# Designing a minibinder for a DUF4251 protein

The target is a DUF4251 domain-containing protein from Bacteroidales, and the sequence shown may be just one domain of it.

Target sequence: MRLTRLVGFLGIVLFCAGQSLFAQSKQERKEQKERVVREIVDSGRIKIDVDRAVPMAGRSVNLTSPYSLEIHGDSILSYLPYFGRAYSAPYGGGEGLTFKEVATEKEQTSEKKGSSEIKFRVKTKEDVYMFRVEVYPNGSVTINVTPVNKQAITFYGDVALDLK

Starting binder, 69 residues: QKEKYVEYKFLSNKLFELIQIVKDEETKEKLIKLNKKINLMLSGMYPASVSEAELQEAAKFYEEVLKAQ

Modelled complex:
């Protein structure tokens, strides 16, 4: 008769122990990801995979093409669409925000909540762009782009965690 | 900060719409200059905090120009 209670108790103990180990493993993976993200940001070599655009006016746009922003020190490689209006009408639908340029006025600051802010200016043949990139500890990224001659646009994405 | 962003974003859209229809070149240039200042504030590159008075001044200028159209 006591064997049934012992087996039931042992089953409960093993289940509880499994739940505790699972919770610790989740926390460890989160902390590891946050360390990897911080290392990438500190390296100055960041690729952001972009999946959503929010124009100044209108609704957000889900992006299914492999849009990205890459930061390699002061070198900026952008492959981003543009949705918005220019001061001279109409915007002719150029190459969007597709360019390879060297940034100027680049600043990188760490914030108390563990996010990083990267600000820079890029001059292209088409416009001058002011970028503000916020990288959160979990690898989420917000990209605010303010052109001089057209409406601002915001992008959302994630830090690419590929080491290669 | 979030509330100010929304207010400036709304005003910038209205200014942009007005710029498209204004015919007087001097007025159009003033509107563009104002809207570029607002966009610089939205970018986070502008260091000064923006007051309610500055927002209301910009809105008053928008209404004055709109009324004259």
């Amino acid at each position: 008769m006591r064997l049934t209670r012992l087996v039931g108790f042992l089953g409960i103990v093993l289940f509880c122990a499994g739940q505790s180990l699972f919770a610790q493993s989740k926390q460890e993976r989160k902390e590891q990801k946050e360390r990897v993200v911080r290392e990438i940001v500190d390296s100055g070599r960041i690729k952001i995979d972009v999946d959503r655009a929010v124009p100044m006016a209108g609704r957000s746009v889900n992006l299914t093409s492999p849009y990205s922003l890459e930061i390699h020190g002061d070198s900026i490689l952008s492959y981003l669409p543009y949705f918005g209006r220019a001061y001279s009408a109409p915007y002719g639908g150029g190459e969007g925000l597709t360019f390879k340029e060297v940034a100027t006025e680049k600043e990188q600051t760490s914030e108390k909540k563990g996010s990083s802010e990267i600000k820079f200016r890029v001059k292209t043949k088409e416009d001058v762009y002011m970028f503000r990139v916020e990288v959160y500890p979990n690898g989420s990224v917000t990209i605010n782009v303010t052109p001089v001659n057209k409406q601002a646009i915001t992008f959302y994405g994630d830090v690419a965690l590929d080491l290669k | 900060q979030k509330e100010k962003y929304v207010e400036y974003k709304f005003l910038s859209n209205k200014l942009f719409e007005l710029i498209q229809i204004v015919k007087d070149e001097e007025t159009k240039e003033k509107l563009i200059k104002l809207n570029k200042k607002i966009n610089l504030m939205l970018s986070g590159m502008y260091p000064a905090s923006v007051s309610e008075a500055e927002l209301q001044e910009a809105a008053k200028f928008y209404e004055e120009v709109l009324k004259a159209q």

The site combines strand residues of the target, including K119, M130, R132 and T146, with loop residues, including M56, R85, A86, Y87, Q151 and A152. The binder meets it with helix 1, helix 2 and a loop following helix 2.

Every structure here is a computer model, and every effect on binding is calculated from such models rather than measured. Each variant is built from the baseline, the best design so far, and compared with it. All swaps are in the binder.

## Helix 2, the loop and the ring on helix 1

Q: In helix 2, binder N39 hydrogen-bonds to target Y87, while M45 in the loop rests against target K119 and M130. What do N39Y and M45I do together?

A: Predicted affinity falls, and the starting design remains the baseline. The variant has no reliable modelled placement, so its contacts are unknown. Tyrosine may be too bulky for position 39, but this pair cannot separate the swaps.

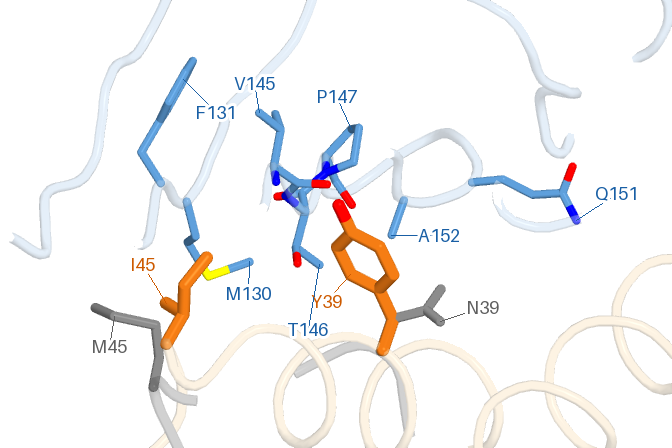
N39Y and M45I, overlaid on the baseline pose near target M130, T146, Q151 and A152, with old side chains gray, new ones orange and target residues blue. These views use one predicted model apiece and draw its polar contacts as dashes; the text counts only contacts that most of the models share.

Q: Binder F16, in helix 1, nestles among target R85, A86, Y87 and Q151. How does F16W fare?

A: It is predicted to diminish binding and is dropped. No dependable binding arrangement emerges. Tryptophan keeps the aromatic character, but its double ring may be too large for this spot.

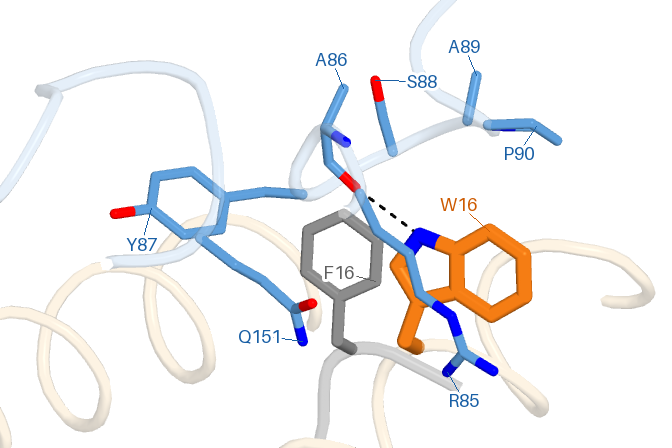
F16W beside target R85, A86, Y87 and Q151.

Q: What about F16M, which offers a flexible chain to those same target residues?

A: This is also a predicted loss, with the binder's position left uncertain. Methionine is hydrophobic, but probably cannot reproduce the broad, flat contact of a ring.

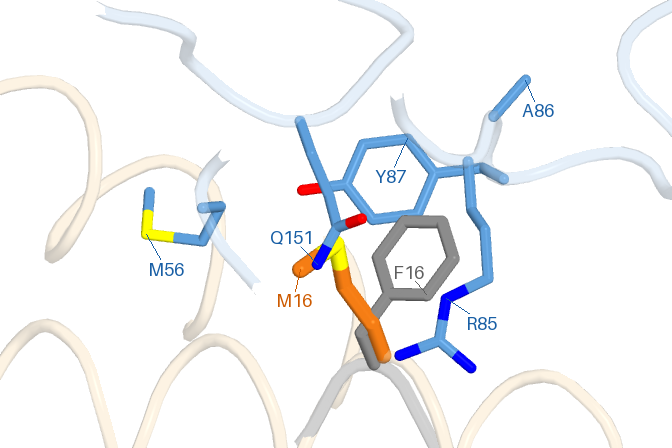
F16M, overlaid on the baseline pose near target M56, R85, A86, Y87 and Q151.

Q: F16Y adds a hydroxyl to the ring lying against target R85, A86, Y87 and Q151. What follows?

A: The swap is predicted to destabilize the complex, so F16 stays. Again the modelled docking is unreliable. The hydroxyl may need more room, or be costly to remove from water.

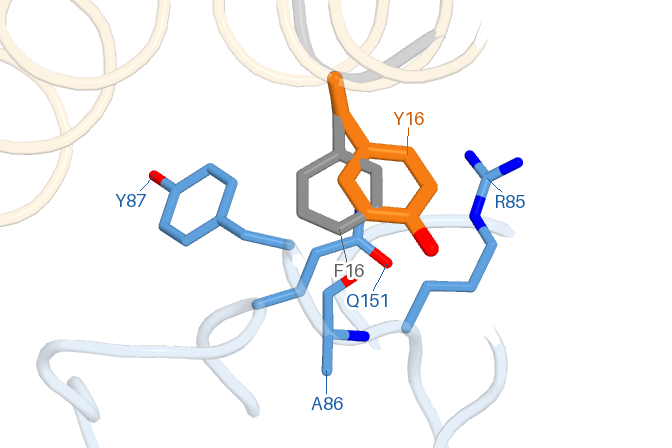
F16Y, overlaid on the baseline pose near target R85, A86, Y87 and Q151.

## Polar contacts around target Y87

Q: Binder V6, in helix 1, has no consistent contact with the target. N35, in helix 2, leans on target Y87 and hydrogen-bonds to it. What happens with V6D and N35D?

A: Predicted affinity rises sharply, and this variant becomes the baseline. D6 still makes no lasting contact, and D35 keeps the interactions of N35. Elsewhere, binder N13 gains a hydrogen bond to target R85, and binder N39 gains one to the backbone of target A152. A charged carboxylate may accept tyrosine's hydrogen bond more strongly than an amide does, though this variant alone cannot credit either swap.

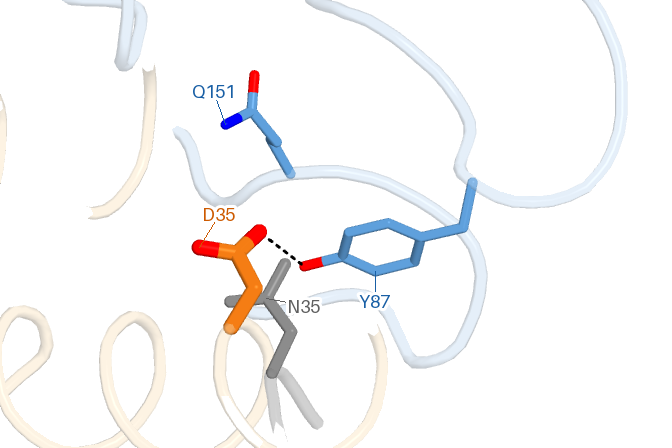
N35D beside target Y87 and Q151.

Q: Binder D35 now touches and hydrogen-bonds to target Y87. What does D35N do, with D6 left in place?

A: The result is a predicted loss, so D35 is kept. N35 makes the same kinds of contact, but the binder shifts. Binder N39 trades its hydrogen bond to the target A152 backbone for one to Y87. Bonds from binder N13 to target R85 and from binder K36 to the target V148 backbone disappear. This isolates a contribution from D35, whose charge may help set the binder's position.

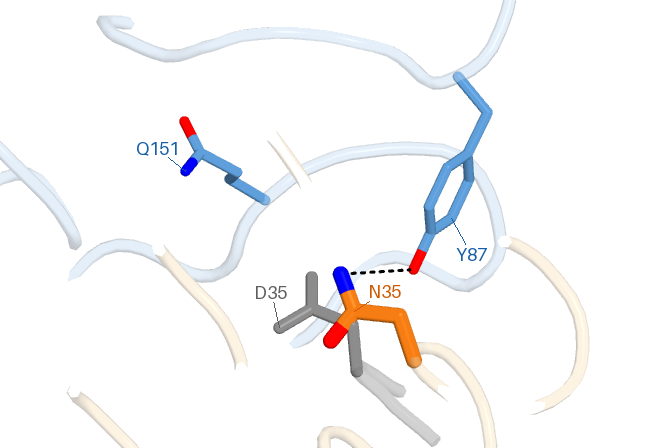
D35N beside target Y87 and Q151.

Q: In the baseline, binder N39 sits against target A152 and hydrogen-bonds to its backbone. What comes of N39Q?

A: It is predicted to boost binding and joins the baseline. Q39 keeps the A152 contacts and also hydrogen-bonds to target Y87. Its extra methylene probably lets the amide bridge both target loops. Binder Q20 gains a bond to the target Y87 backbone, binder K36 switches from the backbone of target V148 to those of P147 and K150, and binder N13 loses its bond to target R85.

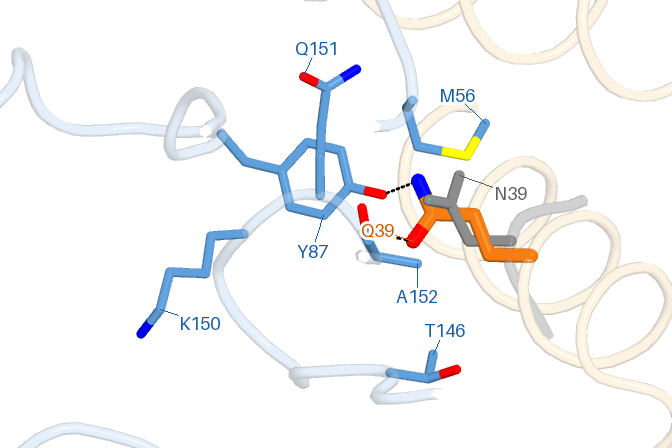
N39Q among target Y87, T146, K150, Q151 and A152.

## Nonpolar contacts from helix 1 and the loop

Q: Binder K9, in helix 1, lies along target M56. How does K9F compare?

A: Predicted affinity is essentially unchanged, and K9 stays. F9 also touches M56. Binder E17 gains a salt bridge to target R85 and binder M45 meets target K119, while binder L42 loses contact with M56. The carbon chain of lysine may already supply all the nonpolar contact useful here.

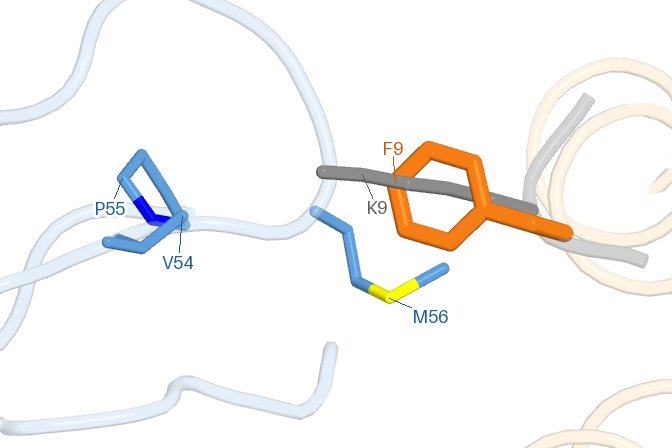
K9F beside target V54, P55 and M56.

Q: Binder F16 still lies among target R85, A86, Y87 and Q151. What is the effect of F16L?

A: A large predicted loss rules it out, and the complex cannot be modelled with certainty. Together with the methionine result, this suggests that hydrophobicity is not enough and that the ring's shape matters.

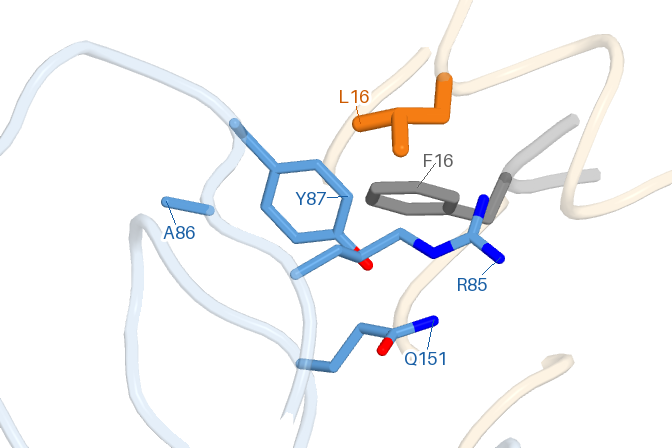
F16L beside target R85, A86, Y87 and Q151.

Q: Binder M45, in the loop, now contacts target M130, F131 and R132. What does M45I do on its own?

A: It is predicted to stabilize the complex and is carried forward. I45 keeps those contacts, and its backbone hydrogen-bonds to target K119. Binder Y46 comes against target M130, while binder L42 leaves target M56. Isoleucine branches close to the backbone and may steady the loop against the strands. This points to N39Y as the problem in the first variant, although the baseline has changed since then.

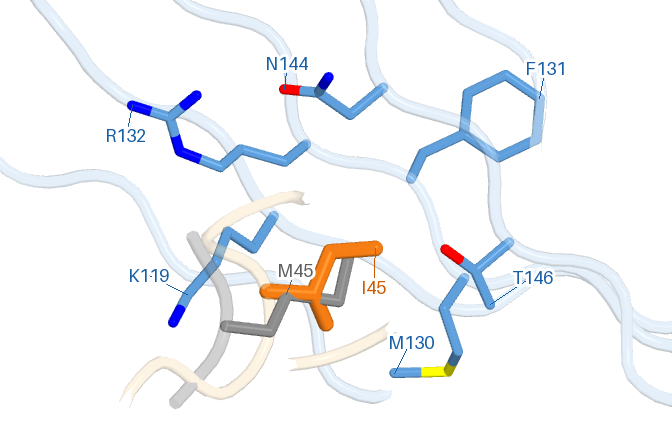
M45I beside target K119, M130, F131 and R132.

## Helix 2 against the strands

Q: Binder Q39 bridges target Y87 and A152, and S43, a helical turn later, touches target N144. What do Q39P and S43H do together?

A: Predicted affinity falls steeply, and neither swap is kept. There is no trustworthy structure to inspect. Proline lacks the side-chain amide and tends to disrupt helices, while histidine may crowd the strand. Either or both could be responsible.

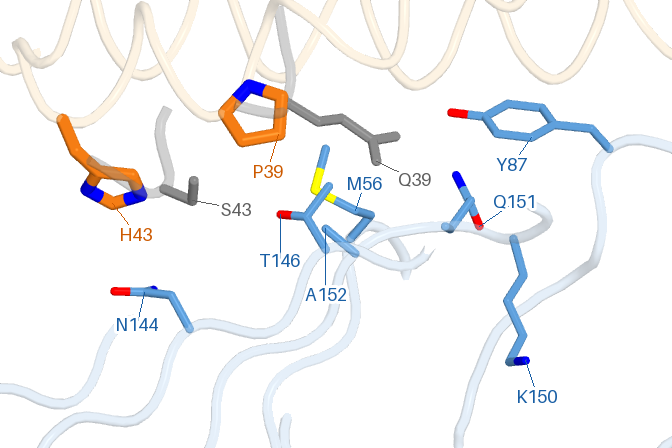
Q39P and S43H, overlaid on the baseline pose near target Y87, N144, T146 and A152.

Q: Binder L40, in helix 2, presses against target M130 and T146. How does L40A turn out?

A: It is predicted to diminish binding greatly, so L40 stays. A40 makes no sustained contact with the target, and binder I45 loses touch with target R132, although binder S43 gains a hydrogen bond to target T146. Alanine is probably too short to cover this patch of the strands.

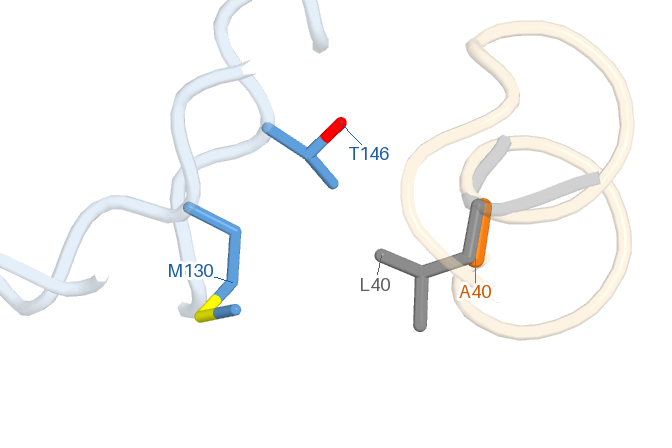
L40A beside target M130 and T146.

## The target's loops and strands together

Q: Binder F16 retains its contacts with target R85, A86, Y87 and Q151. What does F16Y do in the present baseline?

A: It brings a large predicted loss and is dropped. Y16 keeps those contacts and adds a hydrogen bond to the target A86 backbone. Binder N13 moves its bond from target Q151 to R85, and binder Q39 touches Q151. These contacts do not readily explain the loss, though burying the hydroxyl may cost more than its bond returns.

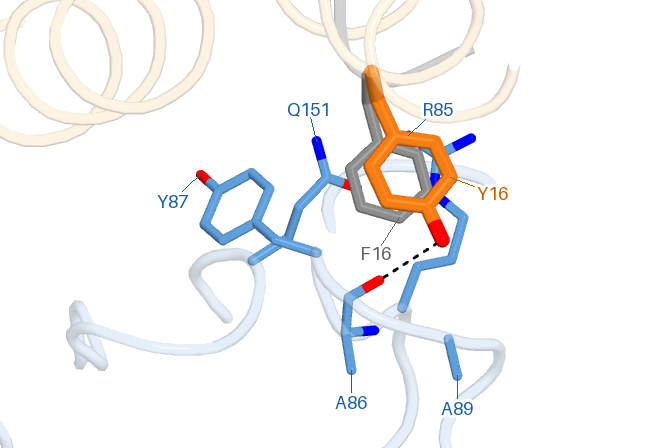
F16Y beside target R85, A86, Y87, A89 and Q151.

Q: Binder D35 hydrogen-bonds to target Y87. I45 touches target M130, F131 and R132, with its backbone bonded to target K119. What about D35N with I45L?

A: The pair is predicted to destabilize the complex severely, and the baseline stands. N35 keeps the Y87 contacts. L45 touches K119, M130 and R132, but loses F131 and the backbone bond. Binder N13 and Q39 lose their bonds to target Q151 and Y87, respectively, and binder Y46 leaves M130, while binder K36 and S43 gain bonds to the target. D35N is unfavorable alone in an earlier baseline, so leucine's share is uncertain.

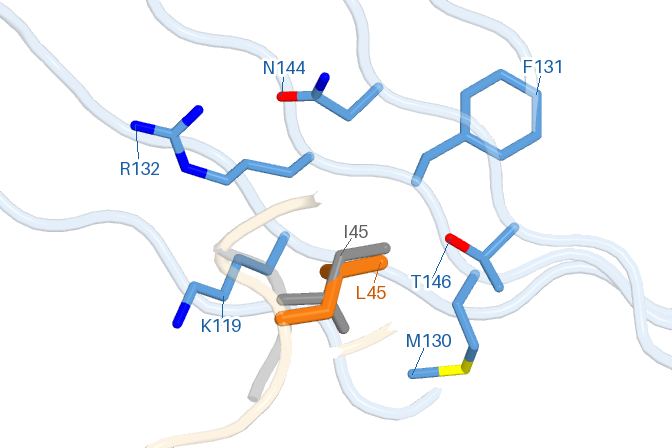
I45L beside target K119, M130, F131 and R132.

Q: Binder Q39 hydrogen-bonds to target Y87 and to the target A152 backbone. How does Q39I fare?

A: Predicted affinity falls a long way, and Q39 is retained. The variant finds no convincing placement. Isoleucine's side chain cannot form hydrogen bonds, so it probably leaves polar target groups without a partner.

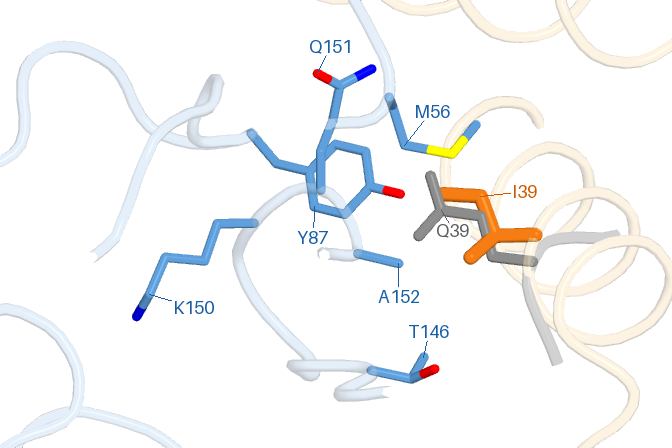
Q39I among target Y87, T146, K150, Q151 and A152.

Q: With binder Q39 linking target Y87 and A152, and L40 covering target M130 and T146, what do Q39E and L40M do?

A: Predicted affinity holds about level, so the baseline is unchanged. E39 keeps the A152 contacts but loses the Y87 bond, while M40 covers the same residues as leucine. Binder K36 gains contact with target T146, and binder Y46 loses it with M130. Both swaps roughly preserve size, which may explain the tolerance, though opposing effects could also cancel.

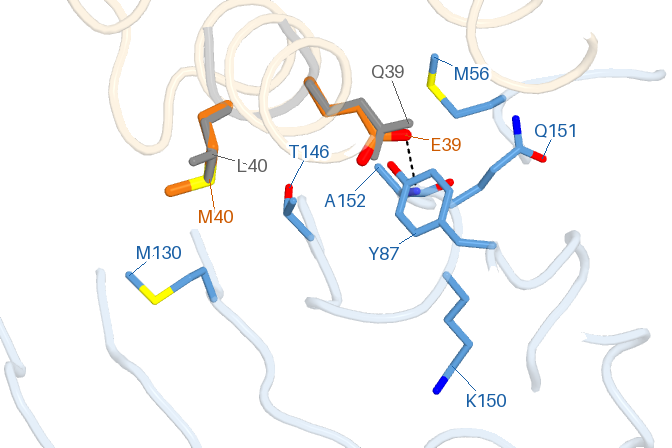
Q39E and L40M near target Y87, M130, T146 and A152.

## The complete interface

The best design carries V6D, N35D, N39Q and M45I. It shows a large predicted gain in affinity over the start, and its interface is modelled with confidence.

Final binder: QKEKYDEYKFLSNKLFELIQIVKDEETKEKLIKLDKKIQLMLSGIYPASVSEAELQEAAKFYEEVLKAQ

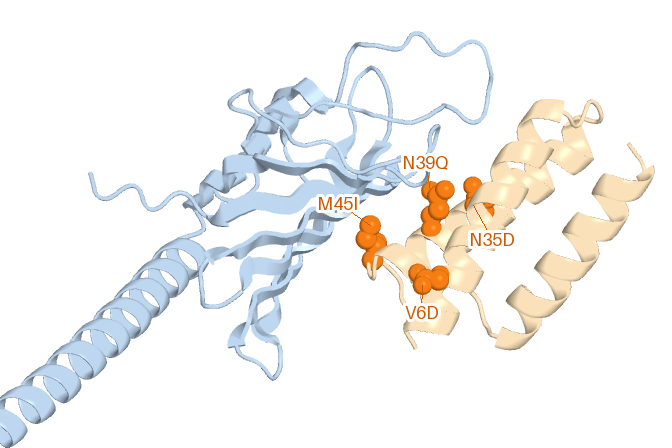
The whole final complex, with the target pale blue, the binder pale orange and side chains that differ from the start shown as orange spheres.

## What this target wants from a binder

The predictions favor surrounding target Y87 with binder F16, I19, I32, D35, K36 and Q39. Position 16 prefers phenylalanine over every replacement tried. Position 35 prefers aspartate to asparagine. Position 39 does best with glutamine, which reaches both target Y87 and the A152 backbone, although glutamate is tolerated alongside L40M.

Over the target's strands, the predictions favor a sizeable hydrophobic side chain at binder position 40 and isoleucine at 45, with Y46 also touching target M130. Near target M56, binder N13 supplies hydrogen bonds, and position 9 accepts lysine or phenylalanine. Binder D6 is carried along without a demonstrated role.

The models argue against tryptophan, tyrosine, methionine or leucine at binder position 16, isoleucine at 39 and alanine at 40. Tyrosine or proline at 39, histidine at 43 and leucine at 45 are also suspect, but each is tested only as part of a pair.